Target, a helix-turn-helix transcriptional regulator from Bacillus: MKQQKFTIKQARNISGLTQPEMAKRLGMSLSSYIEYENYKFDFRISKAIKFSFITGVSFDDIIFLNENYTSSAM

Starting binder, an antibody Fv: VH: EVQLVESGGGLVQPGGSLRLSCAASGFTIFNSTLHWVRQAPGKGLEWVARINPVVGVTRYADSVKGRFTISADTSKNTAYLQMNSLRAEDTAVYYCSRFPSRSGNAFAVWGQGTLVTVSS VL: DIQMTQSPSSLSASVGDRVTITCRASQDIDNDLAWYQQKPGKAPKLLIYSADNLQSGVPSRFSGSRSGTDFTLTISSLQPEDFATYYCQQFYSTTYTFGQGTKVEIK

Predicted structure:
Amino acid sequence: MKQQKFTIKQARNISGLTQPEMAKRLGMSLSSYIEYENYKFDFRISKAIKFSFITGVSFDDIIFLNENYTSSAM
Amino acid sequence: EVQLVESGGGLVQPGGSLRLSCAASGFTIFNSTLHWVRQAPGKGLEWVARINPVVGVTRYADSVKGRFTISADTSKNTAYLQMNSLRAEDTAVYYCSRFPSRSGNAFAVWGQGTLVTVSS
Amino acid sequence: DIQMTQSPSSLSASVGDRVTITCRASQDIDNDLAWYQQKPGKAPKLLIYSADNLQSGVPSRFSGSRSGTDFTLTISSLQPEDFATYYCQQFYSTTYTFGQGTKVEIK
């Protein structure tokens, strides 16, 4: 059976939380959360696990590392 | 087998109250976002409310905000919609739906619906 | 609220025809759109999620696509069982909205 994968933004939308609400529950600033949601930086594993728990989406079904999304060069 | 069963619909006068139930079986609602969607006779679908039982976050359509309250009792595996200050335009079939987790292929598990009629 | 405008409101087509239904969002919603089929007296059935992903068990004649804020559901070869009303729904916002529906009649 093919497993559906979701982006971080899609998983947050499934949870029903806004970006500010998710940032608060993950213990980070809104601006930091937005950078993670846009794949500018990778979540630490502890934040990724908490994100998965809050959203109810299995950790393995969330794309936490997406090579197709461009971050700042360097 | 995954099922949602709505109940509690009926005839009620304007200004009245009614509580709908959505009993889930074949999965636990703890890890699911549950929704109410309604359809007035001969009309399209209208999303009403959602709840994330893990964190208790709720959202409502503007048309029902302040009058309807969605809740969940994970110990009974049941979601509820408390409808207060009912109006004629609230007349509809009310569906409970699961916005699916990706753990299965079920993006929308729907019940059969329960009819609410608001009429004097 | 994000408004979803479907067109046409209804259409008639013959078995074997290619049918397209369009849904326009009032703002950018990325790919956060689903398509549903509803037959009379039944609950809606999910066809397409995330704009172009076919739900398991849905025939391959159904497909979805996106161009900007315009989303299209296509039935490549209409079958008699495809008589139904079709709805789009955005899930970009935490408050959802549906299009007004498109009734497909088989002639």

Binder residues are marked HC (heavy chain) or LC (light chain) and numbered sequentially along each chain, not by an antibody scheme. All structures and outcomes here are model predictions, and none is an experimental measurement.

The site centers on the target helix carrying K9, Q10, N13, I14 and S15, and the loop that follows, G16 to T18. Around it lie target Q4 and F6 near the N terminus, E21 and R25 in the next helix, and the stretch from F53 to G56.

At the start, HC T33, R50 and N52 hydrogen bond to the target backbone between N13 and S15. HC R59 forms a salt bridge with target E21, while LC D30 and D32 pair with target K9.

## Step 1: LC 94

The mutation is T to V at LC position 94, in CDR-L3. The prediction for this variant is that it binds the target better.

Threonine and valine both rest against target G16, but valine has a methyl in place of the hydroxyl, which may be easier to bury there. Elsewhere, HC R50 gains a hydrogen bond to target N13 and HC V57 meets G16, while CDR-H2 gives up contacts with target R25, F53 and I54. LC V94 enters the working design.

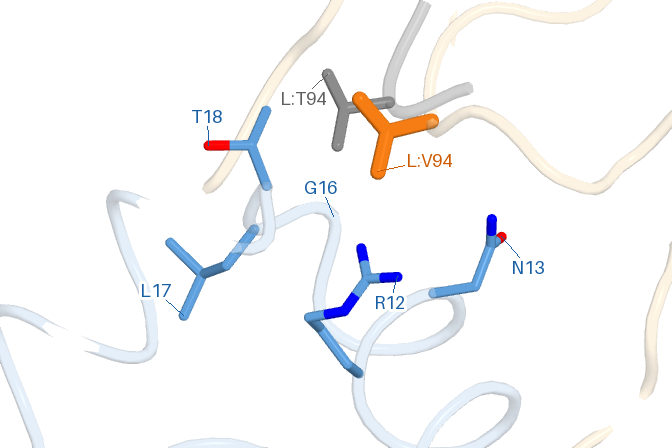
T to V at LC 94 beside target N13, G16 and T18, with the old side chain gray, the new one orange and target residues blue. Here and below, any dashes link polar atoms that lie close in one sampled model; the text goes by what most predictions agree on, which may be fewer bonds.

## Step 2: HC 105

Once N to L is made at HC position 105, in CDR-H3, the binder is predicted to grip the target more tightly than the working design does.

The asparagine has no lasting contact, whereas leucine lies against target Q10 and I14, a helical turn apart. Covering this patch with a nonpolar side chain plausibly explains the gain. HC V55 also reaches target L17, and HC R50 loses its new bond to N13. HC L105 is carried forward.

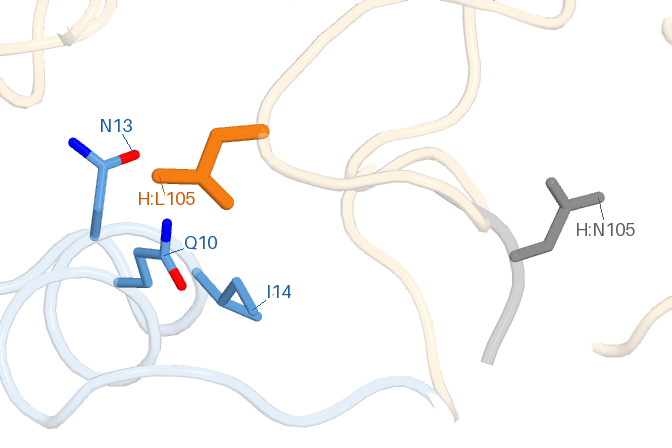
N to L at HC 105 with target Q10, N13 and I14, the old binder overlaid on the new pose.

## Step 3: HC 102

The variant with R to S at HC position 102, in CDR-H3, is expected to bind about as strongly as the working design.

Although the arginine lies against target Q4, F6 and D61 in the starting complex, by now it only grazes Q4, as does serine. HC T33 trades packing against target I14 for a hydrogen bond to its backbone, and HC N52 loses its bond to the S15 backbone. The working design keeps HC R102.

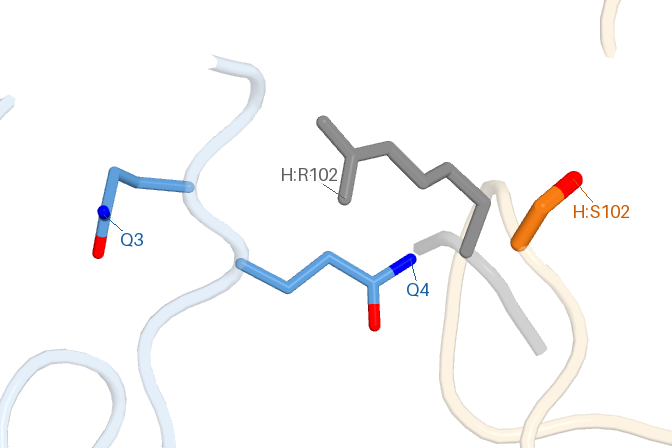
R to S at HC 102 near target Q3 and Q4.

## Step 4: LC 91

Next is F to Y at LC position 91, in CDR-L3. The computed result: this variant binds the target better.

Both residues hydrogen bond to target N13 through their own backbone, so the direct contact does not explain the gain. The effect may be indirect: HC T33 now bonds to the target I14 backbone, and HC R50 recovers its bond to N13. Against that, HC T33 stops packing against I14, HC N52 loses its bond to the target S15 backbone, and HC V55 leaves target L17. LC Y91 joins the working design.

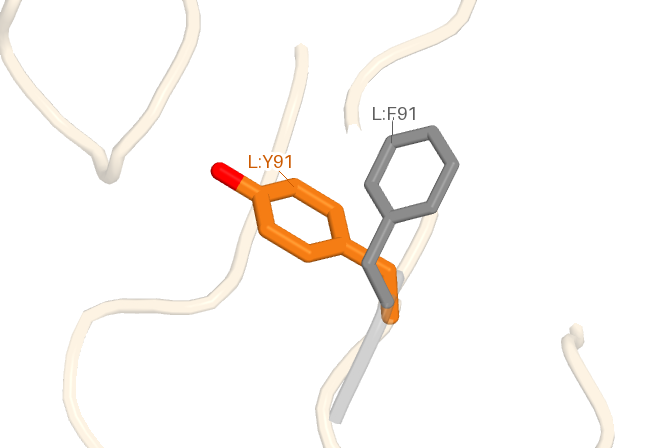
F to Y at LC 91, with no target residue near enough to draw.

## Step 5: HC 102

With R to S made at HC position 102, now alongside LC Y91, the binder is predicted to hold the target about as tightly as the working design does.

Arginine brushes target M1, K2 and Q4, and serine brushes only Q4. Such glancing contacts with the N terminus appear to contribute little. The mutation is not kept.

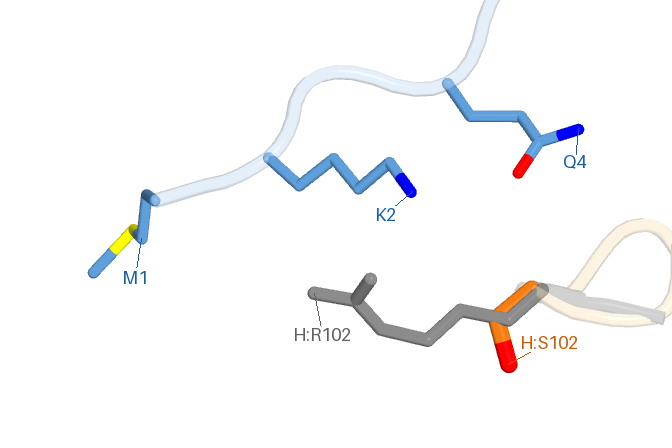
R to S at HC 102 near target M1, K2 and Q4.

## Step 6: HC 105

The variant with L to G at HC position 105 is expected to bind far less strongly than the working design.

Leucine now covers target Q10, N13 and I14. Glycine, having no side chain, keeps none of these contacts, and the bond from the LC S93 backbone to target N13 also goes. Lost nonpolar packing is the likely cause, perhaps compounded by a more flexible loop. HC L105 stays.

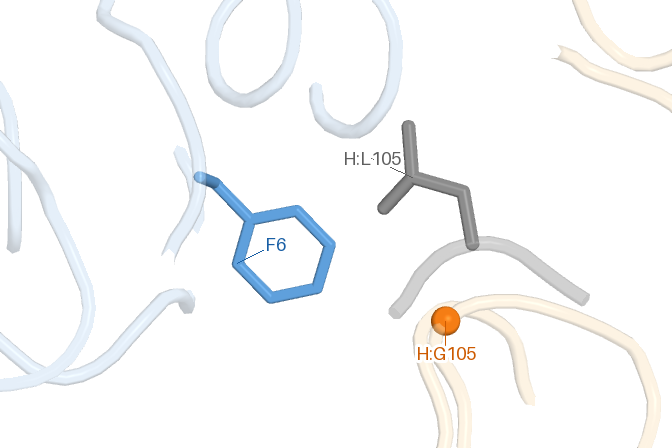
L to G at HC 105 with target F6, the old binder overlaid on the new pose.

## Step 7: HC 59

For R to E at HC position 59, in CDR-H2, the prediction is that the variant binds the target far worse.

Arginine forms a salt bridge with target E21 and hydrogen bonds to the G16 backbone. The glutamate variant yields no reliable placement on the target, so its contacts cannot be read. Repulsion from target E21 is a reasonable inference. The working design retains HC R59.

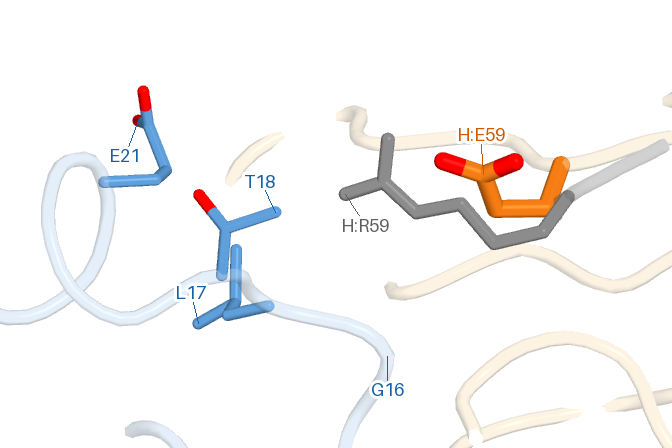
R to E at HC 59 with target G16, L17, T18 and E21.

## Step 8: LC 95

Once T to I is made at LC position 95, in CDR-L3, the modelled grip is about as tight as that of the working design.

Neither residue makes a persistent contact with the target, so the added nonpolar surface presumably has nothing to cover. LC T95 remains.

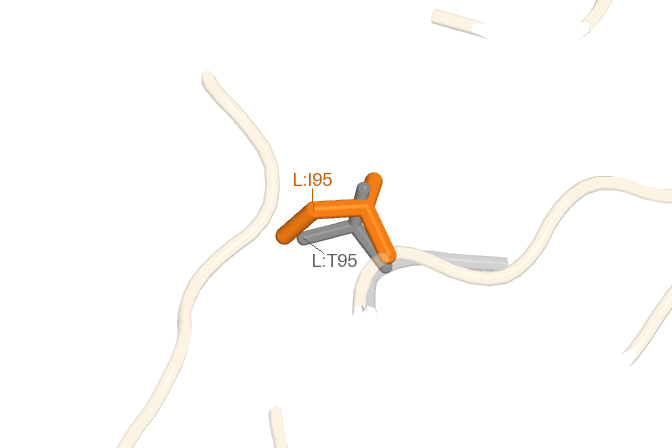
T to I at LC 95, with no target residue close enough to show.

## Step 9: LC 30

The variant with D to E at LC position 30, in CDR-L1, is predicted to bind about as strongly as the working design.

Either carboxylate forms a salt bridge with target K9. The flexible lysine can likely accommodate the extra methylene without gaining anything from it. LC D30 is retained.

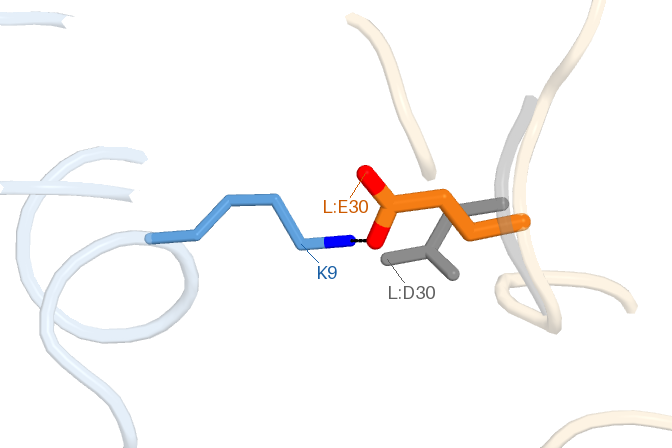
D to E at LC 30 beside target K9.

## Step 10: HC 50

The mutation is R to A at HC position 50, in CDR-H2. The computed result: this variant binds the target far worse.

Arginine hydrogen bonds to the backbone of target N13 and I14, and to the N13 side chain. Carbonyls at the end of a helix lack their usual helical partners, which probably makes a positively charged donor especially suitable. Alanine keeps no stable contact.

Other contacts go too: HC F99 with target I14, HC L105 with N13, and LC D30 with K9. New ones, HC V55 with target L17, HC L105 with F6 and LC Y92 with N13, evidently do not compensate. HC R50 stays.

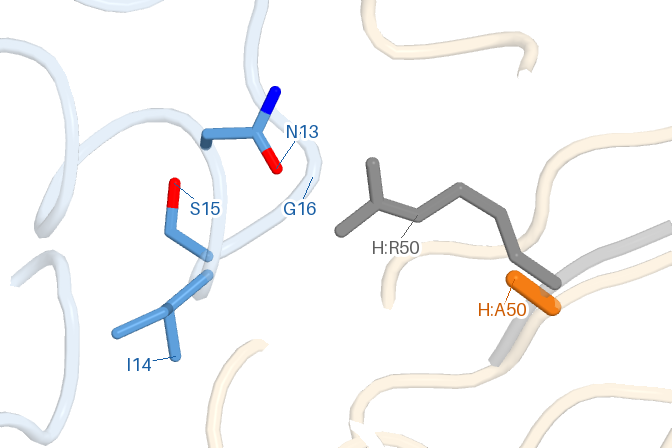
R to A at HC 50 with target N13, I14, S15 and G16.

## Step 11: HC 59

Once R to Q is made at HC position 59, the binder is expected to grip the target far more loosely than the working design does.

Glutamine preserves the hydrogen bond to the target G16 backbone but cannot form the salt bridge with E21. HC F99 also comes away from target I14, and HC L105 from N13. Together with the glutamate result, this suggests that the positive charge matters and a neutral donor is not enough. The mutation is dropped.

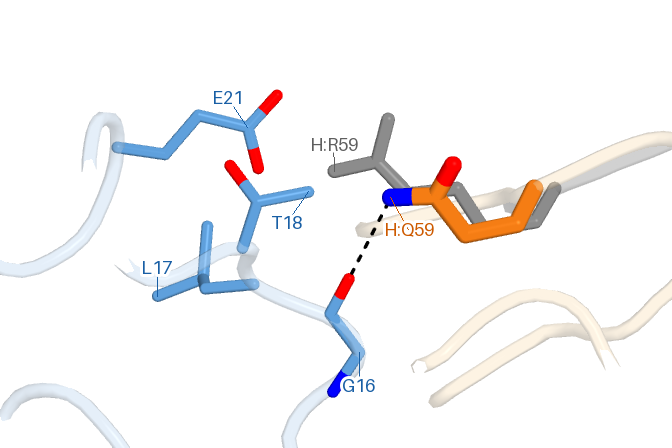
R to Q at HC 59 with target G16, L17, T18 and E21.

## Step 12: LC 94

The variant with V to E at LC position 94 is predicted to bind much less strongly than the working design.

Valine nestles against target N13 and G16, whereas glutamate leaves both and lies against T18. A long, charged side chain is probably costly to bury where the helix turns into the loop. That fits the predicted order here: valine, then the polar threonine, with glutamate also behind valine. LC V94 is kept.

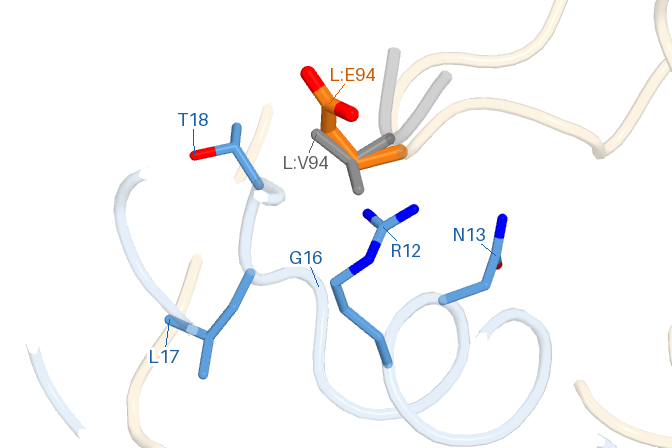
V to E at LC 94 with target N13, G16 and T18.

## Step 13: HC 54

For V to I at HC position 54, in CDR-H2, the prediction is that the variant binds the target about the same.

Both side chains only skim target G56. At this edge of the site, an extra carbon seems to find little to bury. The working design keeps HC V54.

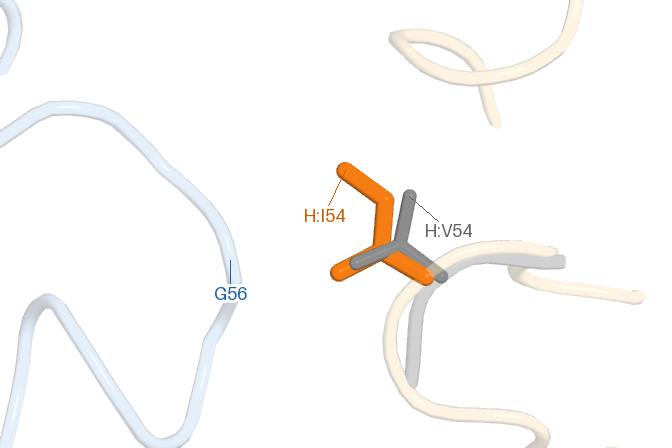
V to I at HC 54 near target G56.

## Step 14: HC 105

With L to R made at HC position 105, the modelled grip is far looser than that of the working design.

Leucine's packing across target Q10, N13 and I14 shrinks to a faint contact between arginine and Q10. HC F99 also loses target I14. Since glycine fares poorly too and leucine outperforms asparagine, this patch appears to favor a side chain that is both substantial and nonpolar. HC L105 remains.

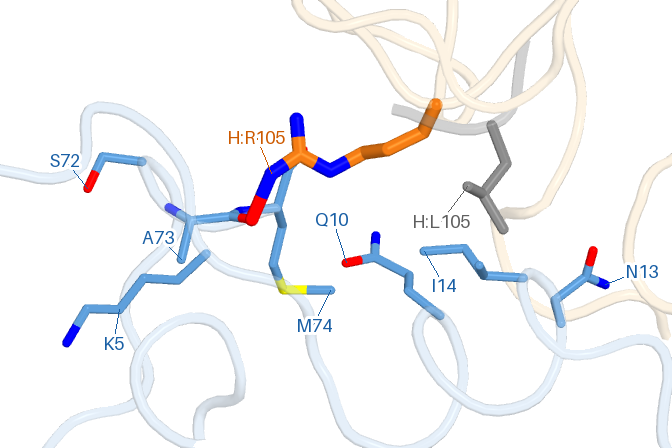
L to R at HC 105 with target residues including Q10, N13 and I14.

## Step 15: HC 101

The variant with S to N at HC position 101, in CDR-H3, is expected to bind about as strongly as the working design.

The hydrogen bond to target Q4 comes from the binder's backbone and survives the swap, which may be why these small polar side chains are interchangeable. HC S101 stays.

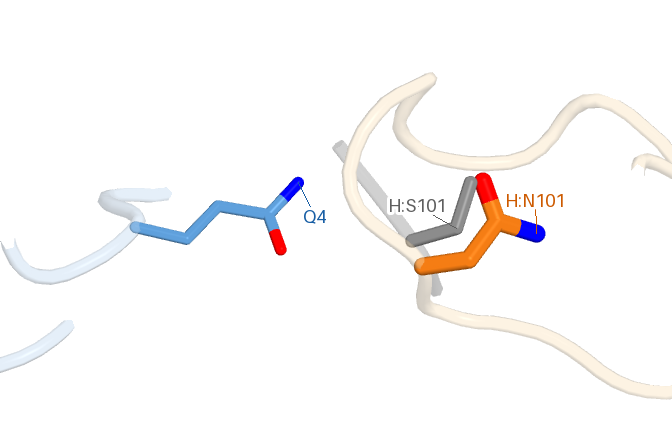
S to N at HC 101 beside target Q4.

## Step 16: HC 104

The mutation is G to S at HC position 104, in CDR-H3. The computed result: this variant binds the target worse.

Glycine and serine each make only marginal contact with target Q4, so the contacts do not explain the loss. Glycine may allow a loop shape that serine disfavors. HC G104 is retained.

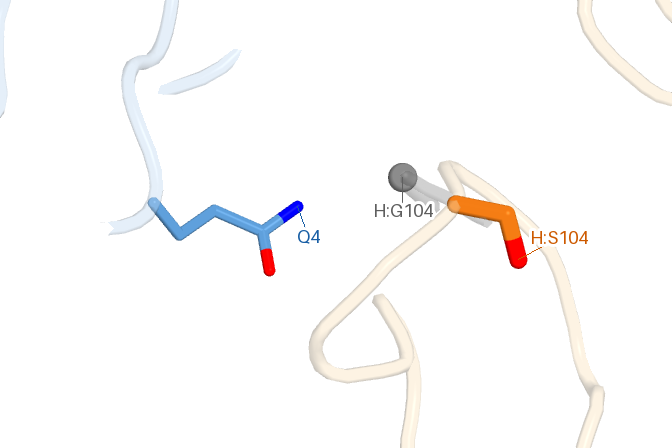
G to S at HC 104 near target Q4.

## The resulting design

The best design overall carries T to V at LC position 94, N to L at HC position 105 and F to Y at LC position 91. It is predicted to bind far better than the starting binder, and its interface is modelled with confidence.

Final sequence: VH: EVQLVESGGGLVQPGGSLRLSCAASGFTIFNSTLHWVRQAPGKGLEWVARINPVVGVTRYADSVKGRFTISADTSKNTAYLQMNSLRAEDTAVYYCSRFPSRSGLAFAVWGQGTLVTVSS VL: DIQMTQSPSSLSASVGDRVTITCRASQDIDNDLAWYQQKPGKAPKLLIYSADNLQSGVPSRFSGSRSGTDFTLTISSLQPEDFATYYCQQYYSVTYTFGQGTKVEIK

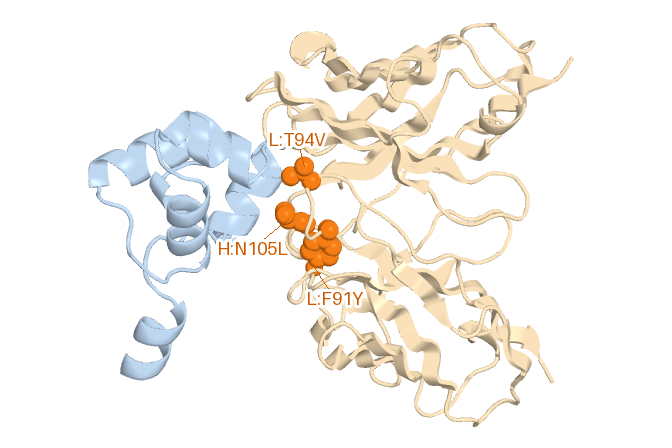
The whole final complex, with the target pale blue, the binder pale orange and the side chains that differ from the start as orange spheres.

## What the target wants

The predictions favor a binder that surrounds the helix end at target N13 and I14 with hydrogen bonds. Arginine at HC 50 appears central, accompanied by HC T33 and N52 at the I14 backbone and by LC Y91, S93 and Y96 at N13. Tyrosine is favored over phenylalanine at LC 91, possibly for indirect reasons.

Beside those bonds, they favor nonpolar side chains: leucine at HC 105 across target Q10, N13 and I14, and valine at LC 94 against N13 and G16. HC F99 and P100 add cover over target I14. Complementary charges flank this core, with arginine at HC 59 facing target E21, and acidic residues at LC 30 and 32 facing K9. Either aspartate or glutamate serves at LC 30.

The predictions disfavor trimming HC R50 to alanine, neutralizing or reversing the charge of HC R59, placing glutamate at LC 94, putting glycine or arginine at HC 105, and replacing HC G104 with serine. The swaps tried at HC 54, 101 and 102 and at LC 95, where side chains have little or no contact with the target, leave predicted binding about the same.